# Minibinder mutants against UPF0102 protein SAMN05660299_02097

The target is UPF0102 protein SAMN05660299_02097, from Bacillota.

Target sequence: MKDKELGNLGESLAVKYLRNHGYTILIKNFRTRIGEIDIIAQKNNMIIFIEVKTRISFHYGRPSEAVEYRKQYKLKKVAEGYLTQKNSWNSPCRFDVIEVMAGADKNYRIHHIKNAFIVSY

Starting binder sequence: MTKAEIEVENKIDHALDDHEDALMEILQSMQLLLRRLRKVLREGPGSKAAKARIKSIFRKMRQLIAKRPRKIREHKARMKELYGERRRARQ

Predicted structure:
Amino acid sequence: MKDKELGNLGESLAVKYLRNHGYTILIKNFRTRIGEIDIIAQKNNMIIFIEVKTRISFHYGRPSEAVEYRKQYKLKKVAEGYLTQKNSWNSPCRFDVIEVMAGADKNYRIHHIKNAFIVSY
Amino acid sequence: MTKAEIEVENKIDHALDDHEDALMEILQSMQLLLRRLRKVLREGPGSKAAKARIKSIFRKMRQLIAKRPRKIREHKARMKELYGERRRARQ
Repeated sequence: MKDKELGNLGESLAVKYLRNHGYTILIKNFRTRIGEIDIIAQKNNMIIFIEVKTRISFHYGRPSEAVEYRKQYKLKKVAEGYLTQKNSWNSPCRFDVIEVMAGADKNYRIHHIKNAFIVSY
Repeated sequence: MTKAEIEVENKIDHALDDHEDALMEILQSMQLLLRRLRKVLREGPGSKAAKARIKSIFRKMRQLIAKRPRKIREHKARMKELYGERRRARQ
């Protein structure tokens, strides 16, 4: 499976997971000049900005990697663009990571890391 | 596992997830209100409009403070119900 196709599958699985857990998907692949957020979702009054990480392997034992500081900064700036565009600065928000691990037999595991990094606005 | 057992386990997983999200929303809402309060104080708290905003912010903070123990009670009651359902499904 090509890396682009794997990423698209991971995002589709993350969307399905989020919907099953009561999230509303607001937008996918929200892009600004600085970068992109994979999924923007809402649950109740909270806006959630989500990075999806997709991997093929179940041999896993590696801990989830923290989102690197430069990536966190870019995600913060892209989220600011969204909040400004939608006039949503008065909504609580957080940043999450969803890890999607695809196994050899099409078994998928989802690890949803809520509040994966803290952004002070 | 039987179908009934699987359904109960899914309900339990969703209830735990919803509770975590509810508590995180309360936390993030409080942080937002604190940020707004700091902004009003920096910009000058003396005008009639500023005083009204401060009063509204404190009212919302009180509502959030009351909401947390209520959410905890509701979650405990829901989990008691679900654990009973799981016990029955395992018989």

All structures here, and the effect of every mutation, are computed predictions rather than measurements.

1. The first mutant has leucine in place of Asp17 and methionine in place of Arg36, both on the binder's first helix. Asp17 rests against the target's His21, forms salt bridges with its Lys43 and Lys114, and makes a backbone hydrogen bond to Lys114; Arg36 hydrogen-bonds to target Asn90. The mutant is predicted to bind far more weakly than the start, which remains the incumbent. It has no reliable bound position. Losing polar groups at two polar sites may be responsible, but the mutations cannot be judged separately.

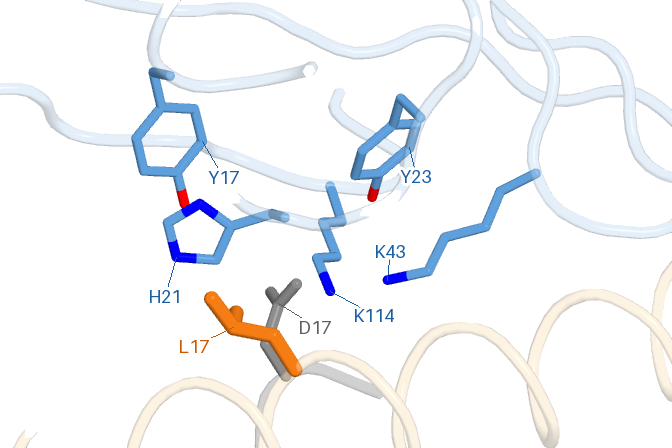
Leucine (orange) in place of Asp17 (gray), overlaid on the earlier pose, with target His21, Lys43 and Lys114 in blue. These views use one predicted model apiece and draw its polar contacts as dashes; the text goes by what most predictions agree on, which may be fewer bonds.

2. Glutamate goes in place of binder Asp21, and glutamine in place of Arg36. Asp21 hydrogen-bonds to the target's Tyr23 and pairs with its Lys43, Arg94 and Lys114, while Arg36 meets target Asn90. The predicted effect on affinity is strongly detrimental. No dependable complex emerges. Glutamate keeps the charge but may carry it too far out for this basic cluster, although the glutamine could also contribute.

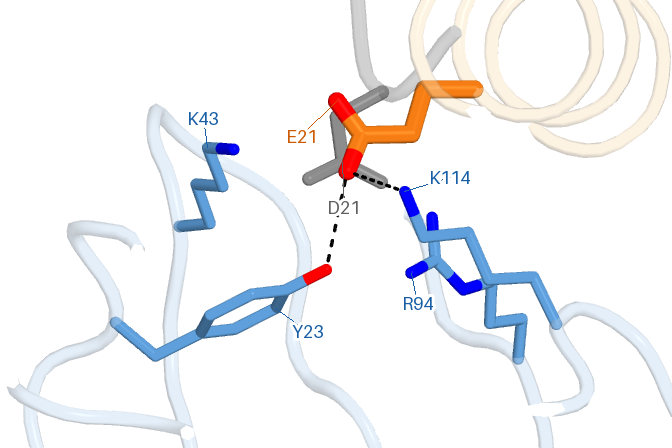
Glutamate in place of Asp21, with target Tyr23, Lys43, Arg94 and Lys114.

3. This mutant carries asparagine in place of His14 and glutamine in place of Asp17. His14 hydrogen-bonds to the backbone of target Asn20 and leans on target His21, and Asp17 bridges the two target lysines. In the prediction, the pair appears to impair binding severely. The binder's placement becomes uncertain. Both new residues are polar, which suggests that polarity alone is not enough at this end of the helix.

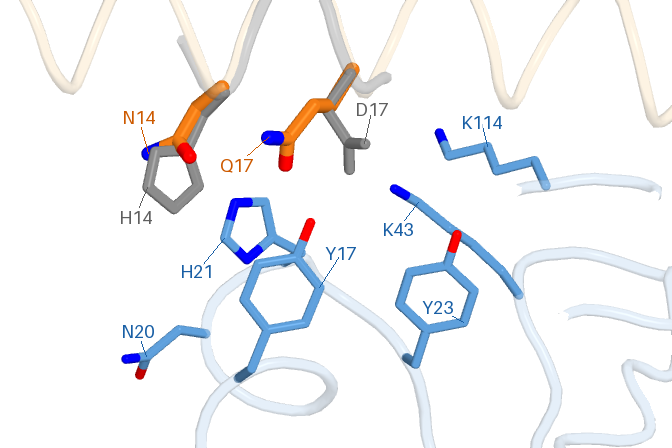
Asparagine in place of His14 and glutamine in place of Asp17, overlaid on the earlier pose near target Asn20, His21, Lys43 and Lys114.

4. Methionine stands in place of binder Leu23, a first-helix residue with no consistent target contact. Built from the incumbent, this mutant is predicted to be the weaker binder. It cannot be placed on the target with confidence, and the contacts do not explain why.

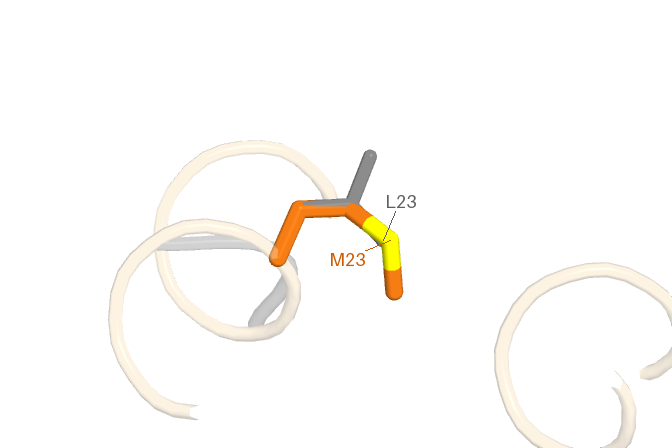
Methionine in place of Leu23, with no target residue near enough to draw.

5. Leucine goes in place of binder Met24, which lies against target Arg94 and Lys114. The expected effect on affinity is strongly beneficial, and the mutant becomes the incumbent. Leu24 keeps both contacts and also reaches target Asn115. Arginine and lysine have hydrocarbon stems beneath their charged tips, and leucine, being branched and less flexible than methionine, probably sits on them more snugly.

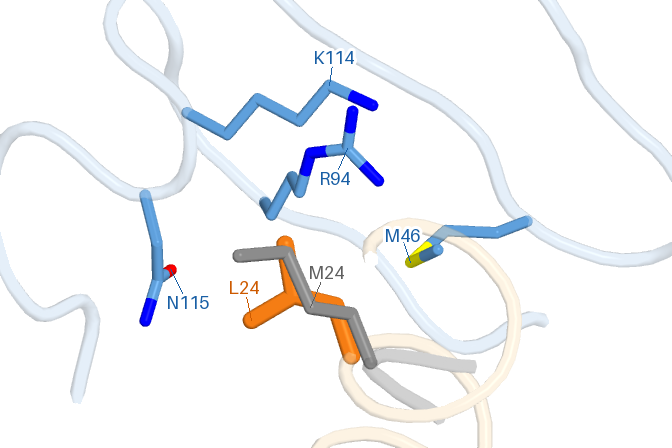
Leucine in place of Met24, with target Met46, Arg94, Lys114 and Asn115.

6. The binder takes leucine in place of Asp21, whose carboxylate engages target Tyr23, Lys43, Arg94 and Lys114. As modelled, the mutation appears to impair binding greatly. No trustworthy bound arrangement remains. Leucine branches much as aspartate does but has no charge, so it likely leaves three closely spaced positive groups without their shared partner.

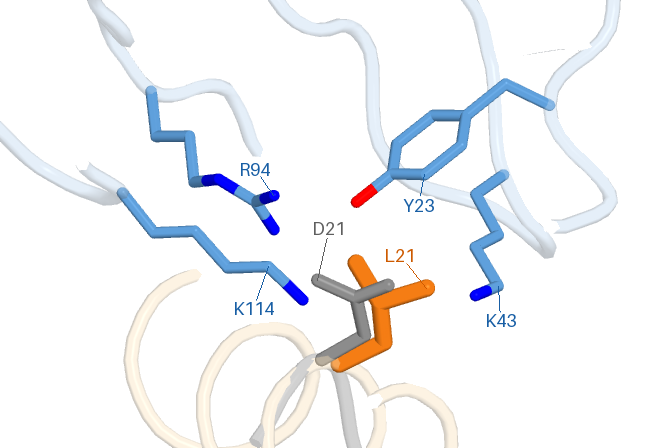
Leucine in place of Asp21, overlaid on the earlier pose among target Tyr23, Lys43, Arg94 and Lys114.

7. Next comes isoleucine in place of binder Asp21, facing the same target tyrosine and basic cluster. Against the incumbent, this mutant is predicted to be much the weaker binder. Its position on the target is unresolved. An isoleucine side chain offers neither salt bridges nor hydrogen bonds, and a different hydrophobic shape apparently cannot make up for them.

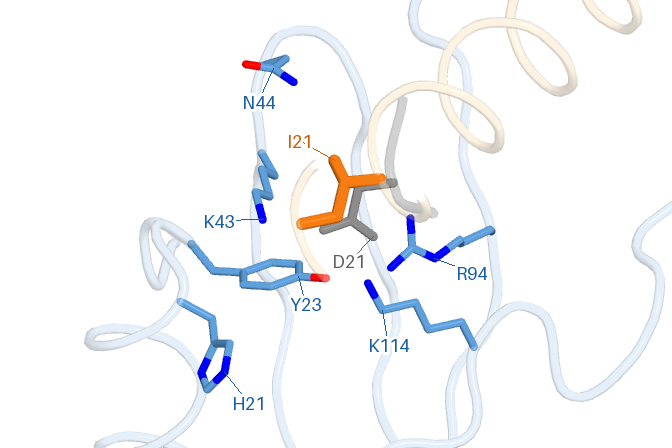
Isoleucine in place of Asp21, overlaid on the earlier pose beside target Tyr23, Lys43, Arg94 and Lys114.

8. Phenylalanine goes in place of binder Leu32, which touches Asn90 and Ser91 in a target loop. The computed effect on affinity is highly detrimental. The mutant has no well-defined docking position. A plausible reading is that the helix passes too close to this loop to accommodate a large, rigid ring.

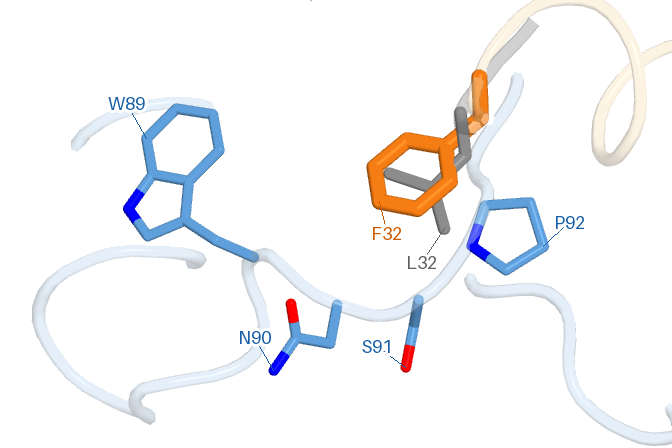
Phenylalanine in place of Leu32, with target Trp89, Asn90, Ser91 and Pro92.

9. This mutant has histidine in place of Glu25, which hydrogen-bonds to the backbone of target Asn45 and lies against that residue and Met46. Histidine appears to impair predicted binding. It bonds instead to the backbone of target Asn44 and touches the target's Asn44, Met46 and Pro92, while Pro92 trades its contact with binder Gln28 for one with binder Leu32. The ring may fit these loops less well than flexible glutamate does, despite making new contacts.

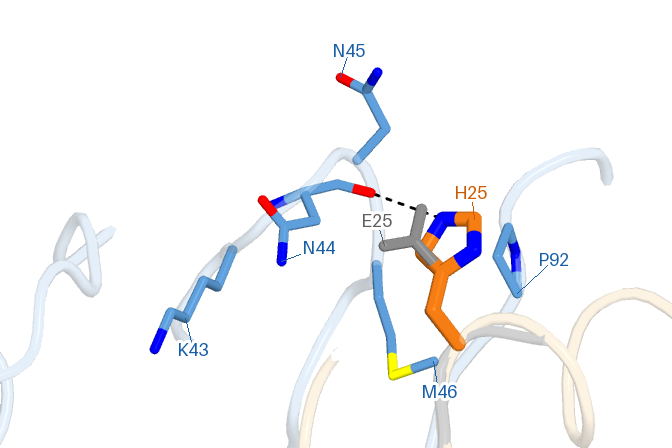
Histidine in place of Glu25, with target Asn44, Asn45, Met46 and Pro92.

10. The binder receives asparagine in place of Asp17 and tyrosine in place of Asp18. Both aspartates pair with target Lys43, and Asp17 also contacts target His21 and Lys114. The resulting mutant is expected to bind far more weakly than the incumbent. Its contacts cannot be assigned reliably. Removing two acids around Lys43 or adding a bulky ring could each be the cause.

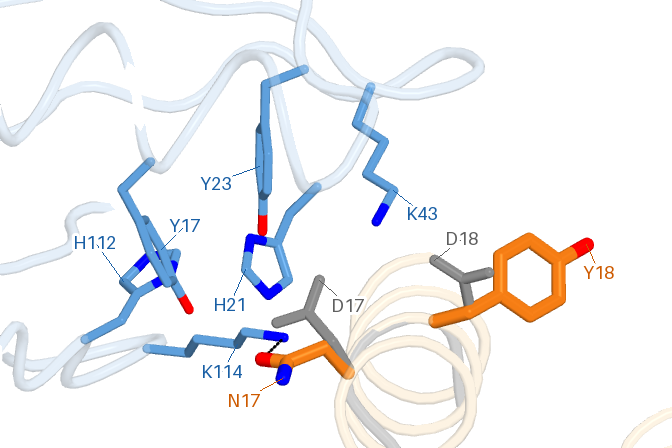
Asparagine in place of Asp17 and tyrosine in place of Asp18, with target His21, Lys43, His112 and Lys114.

11. Glutamate stands in place of binder Leu24, which nestles against target Arg94, Lys114 and Asn115. The predicted effect on affinity is very detrimental. No convincing bound structure results. An acid might seem suited to two basic neighbors, but this position probably needs to cover their nonpolar stems, and the binder's own Glu20 and Asp21 already put negative charge nearby.

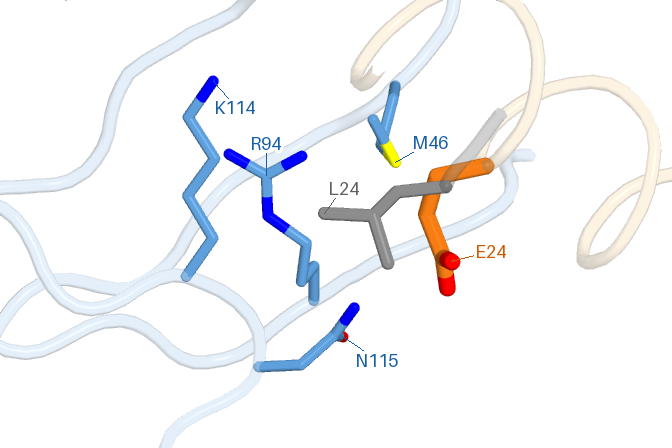
Glutamate in place of Leu24, with target Met46, Arg94, Lys114 and Asn115.

12. Threonine goes in place of binder Asp21, the partner of target Tyr23, Lys43, Arg94 and Lys114. The mutation appears to impair modelled binding sharply. The bound orientation is in doubt. Threonine is small and can hydrogen-bond, but a neutral hydroxyl is presumably a poor substitute for a carboxylate among three positive charges.

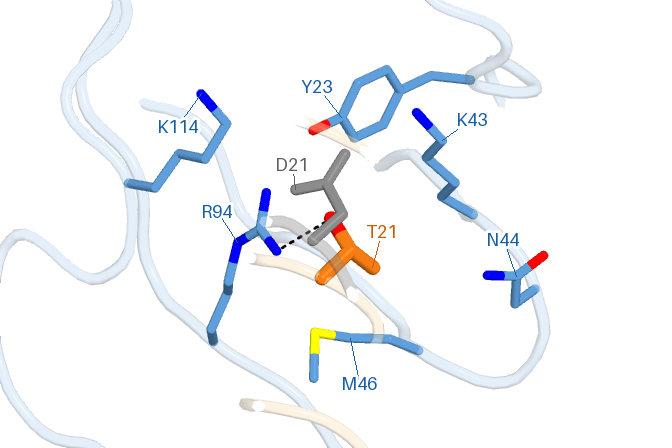
Threonine in place of Asp21, with target Tyr23, Lys43, Arg94 and Lys114.

13. The binder takes valine in place of Leu32, which rests on target Asn90 and Ser91. This mutant is predicted to be the stronger binder, and it becomes the incumbent, with Leu24 retained. Val32 touches only Asn90, and binder Arg38 gains a hydrogen bond to the backbone of target Tyr121. The smaller side chain may let this end of the helix settle better, which would also fit the loss with phenylalanine.

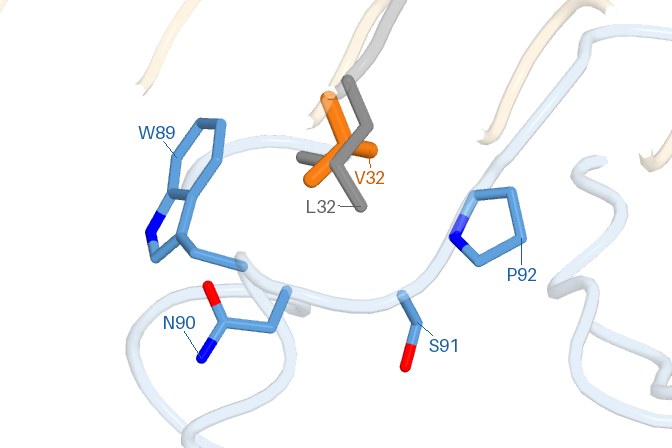
Valine in place of Leu32, with target Trp89, Asn90, Ser91 and Pro92.

14. Isoleucine goes in place of binder Arg35, which in the incumbent hydrogen-bonds to the backbone of target Trp89 and lies along the target's Trp89 and Tyr121. The expected effect on affinity is detrimental. Ile35 keeps only the Tyr121 contact, and binder Arg38 loses its bond to that residue. Arginine's length and hydrogen-bonding tip are likely what allow it to engage both aromatic residues.

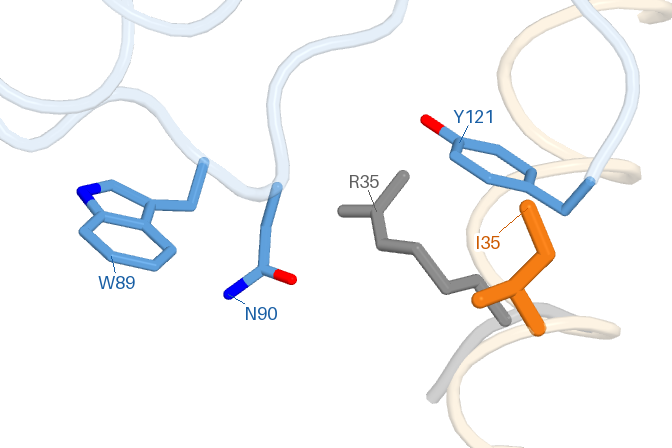
Isoleucine in place of Arg35, with target Trp89, Asn90 and Tyr121.

15. This mutant has isoleucine in place of Asp17, which still touches target His21 and bridges target Lys43 and Lys114. In the prediction, isoleucine appears to impair binding badly. The binder finds no clear seat on the target. With position 17 changed alone, the result suggests that a bulky, branched hydrophobic group is ill suited to this polar site.

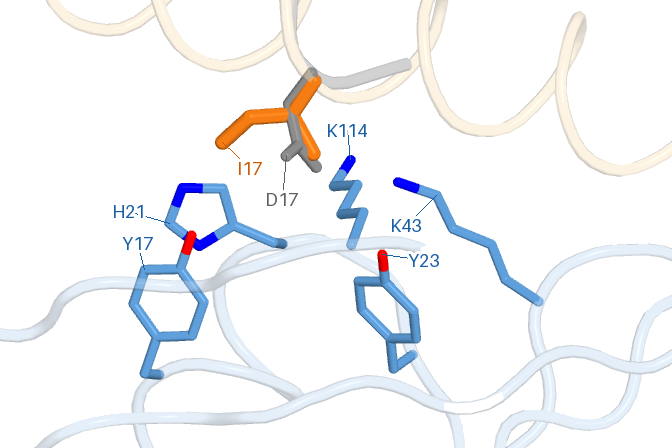
Isoleucine in place of Asp17, overlaid on the earlier pose near target His21, Lys43 and Lys114.

16. Serine goes in place of binder Asp17, and glutamine in place of Arg36. Asp17 contacts target His21, Lys43 and Lys114, whereas Arg36 now only grazes target Asn90. The mutant is computed to bind more strongly than the incumbent and replaces it. Ser17 gives up the salt bridges and the His21 contact but keeps the backbone hydrogen bond to Lys114 and adds another bond to that lysine; Gln36 hydrogen-bonds to Asn90. Neither mutation can be credited alone. Still, a small polar residue seems able to serve at 17 without a charge, and the tolerance of Gln36 here points to Glu21 as the likelier problem in mutant 2.

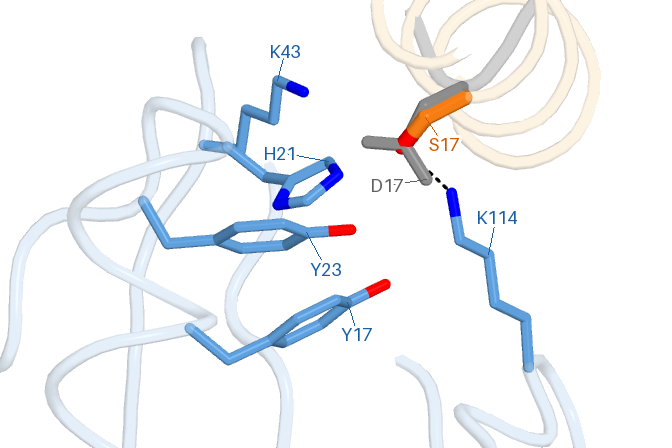
Serine in place of Asp17, with target His21, Lys43 and Lys114.

17. Aspartate stands in place of binder Glu20, which lies against target Lys114 and forms a salt bridge with it. Essentially no effect on affinity is expected, and the incumbent keeps Glu20. The shorter Asp20 only brushes the lysine. That salt bridge may be dispensable because binder Ser17, Asp21 and Leu24 also engage Lys114.

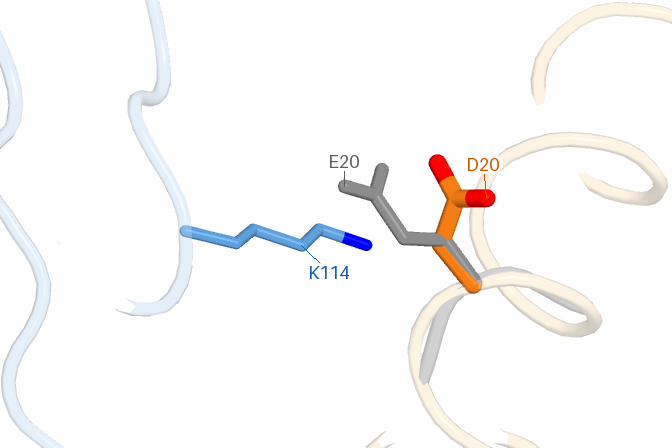
Aspartate in place of Glu20, with target Lys114.

18. The binder takes asparagine in place of Leu24, which covers parts of target Arg94, Lys114 and Asn115. Asparagine appears to impair predicted binding. It exchanges that packing for a hydrogen bond to Arg94. Elsewhere, binder Glu25 gains a bond to target Asn44, and binder His14 stops resting on target Asn20. Since asparagine is close to leucine in shape, the loss probably reflects a preference for nonpolar surface here.

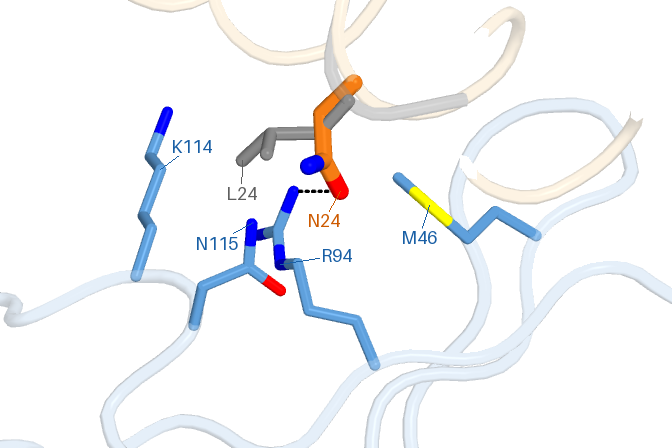
Asparagine in place of Leu24, with target Met46, Arg94, Lys114 and Asn115.

The best design overall is mutant 16, which differs from the start by Ser17, Leu24, Val32 and Gln36. It is predicted to bind far better than the start, with a confidently modelled interface.

Final binder sequence: MTKAEIEVENKIDHALSDHEDALLEILQSMQVLLRQLRKVLREGPGSKAAKARIKSIFRKMRQLIAKRPRKIREHKARMKELYGERRRARQ

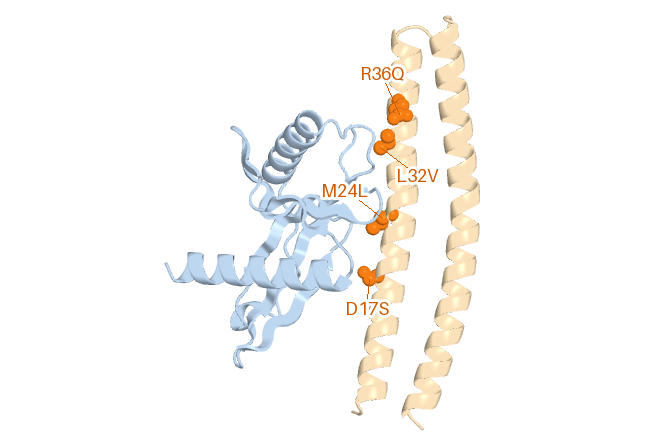
The whole final complex, with the target pale blue, the binder pale orange and the side chains that differ from the start as orange spheres.

The predictions favor a binder that presents one helix to the target, with aspartate at position 21 meeting the target's Tyr23, Lys43, Arg94 and Lys114. Beside it they favor leucine at 24, which gives the largest predicted gain and does better than methionine, glutamate or asparagine. The same basic patch thus seems to want both a charge for its tips and nonpolar cover for its stems.

Farther along the binder, the favored residues are glutamate at 25 for the target's Asn45 loop, a small hydrophobic residue such as valine at 32, and arginine at 35 to reach target Trp89 and Tyr121. Serine at 17 and glutamine at 36 are favored as a pair, and either acid serves at 20. Binder His14 and Asp18 make contacts but are never changed alone, and Leu23 is best kept although it has no steady contact. The predictions argue against bulky hydrophobic groups at 17, neutral residues at 21, polar or charged ones at 24, and a large ring at 32.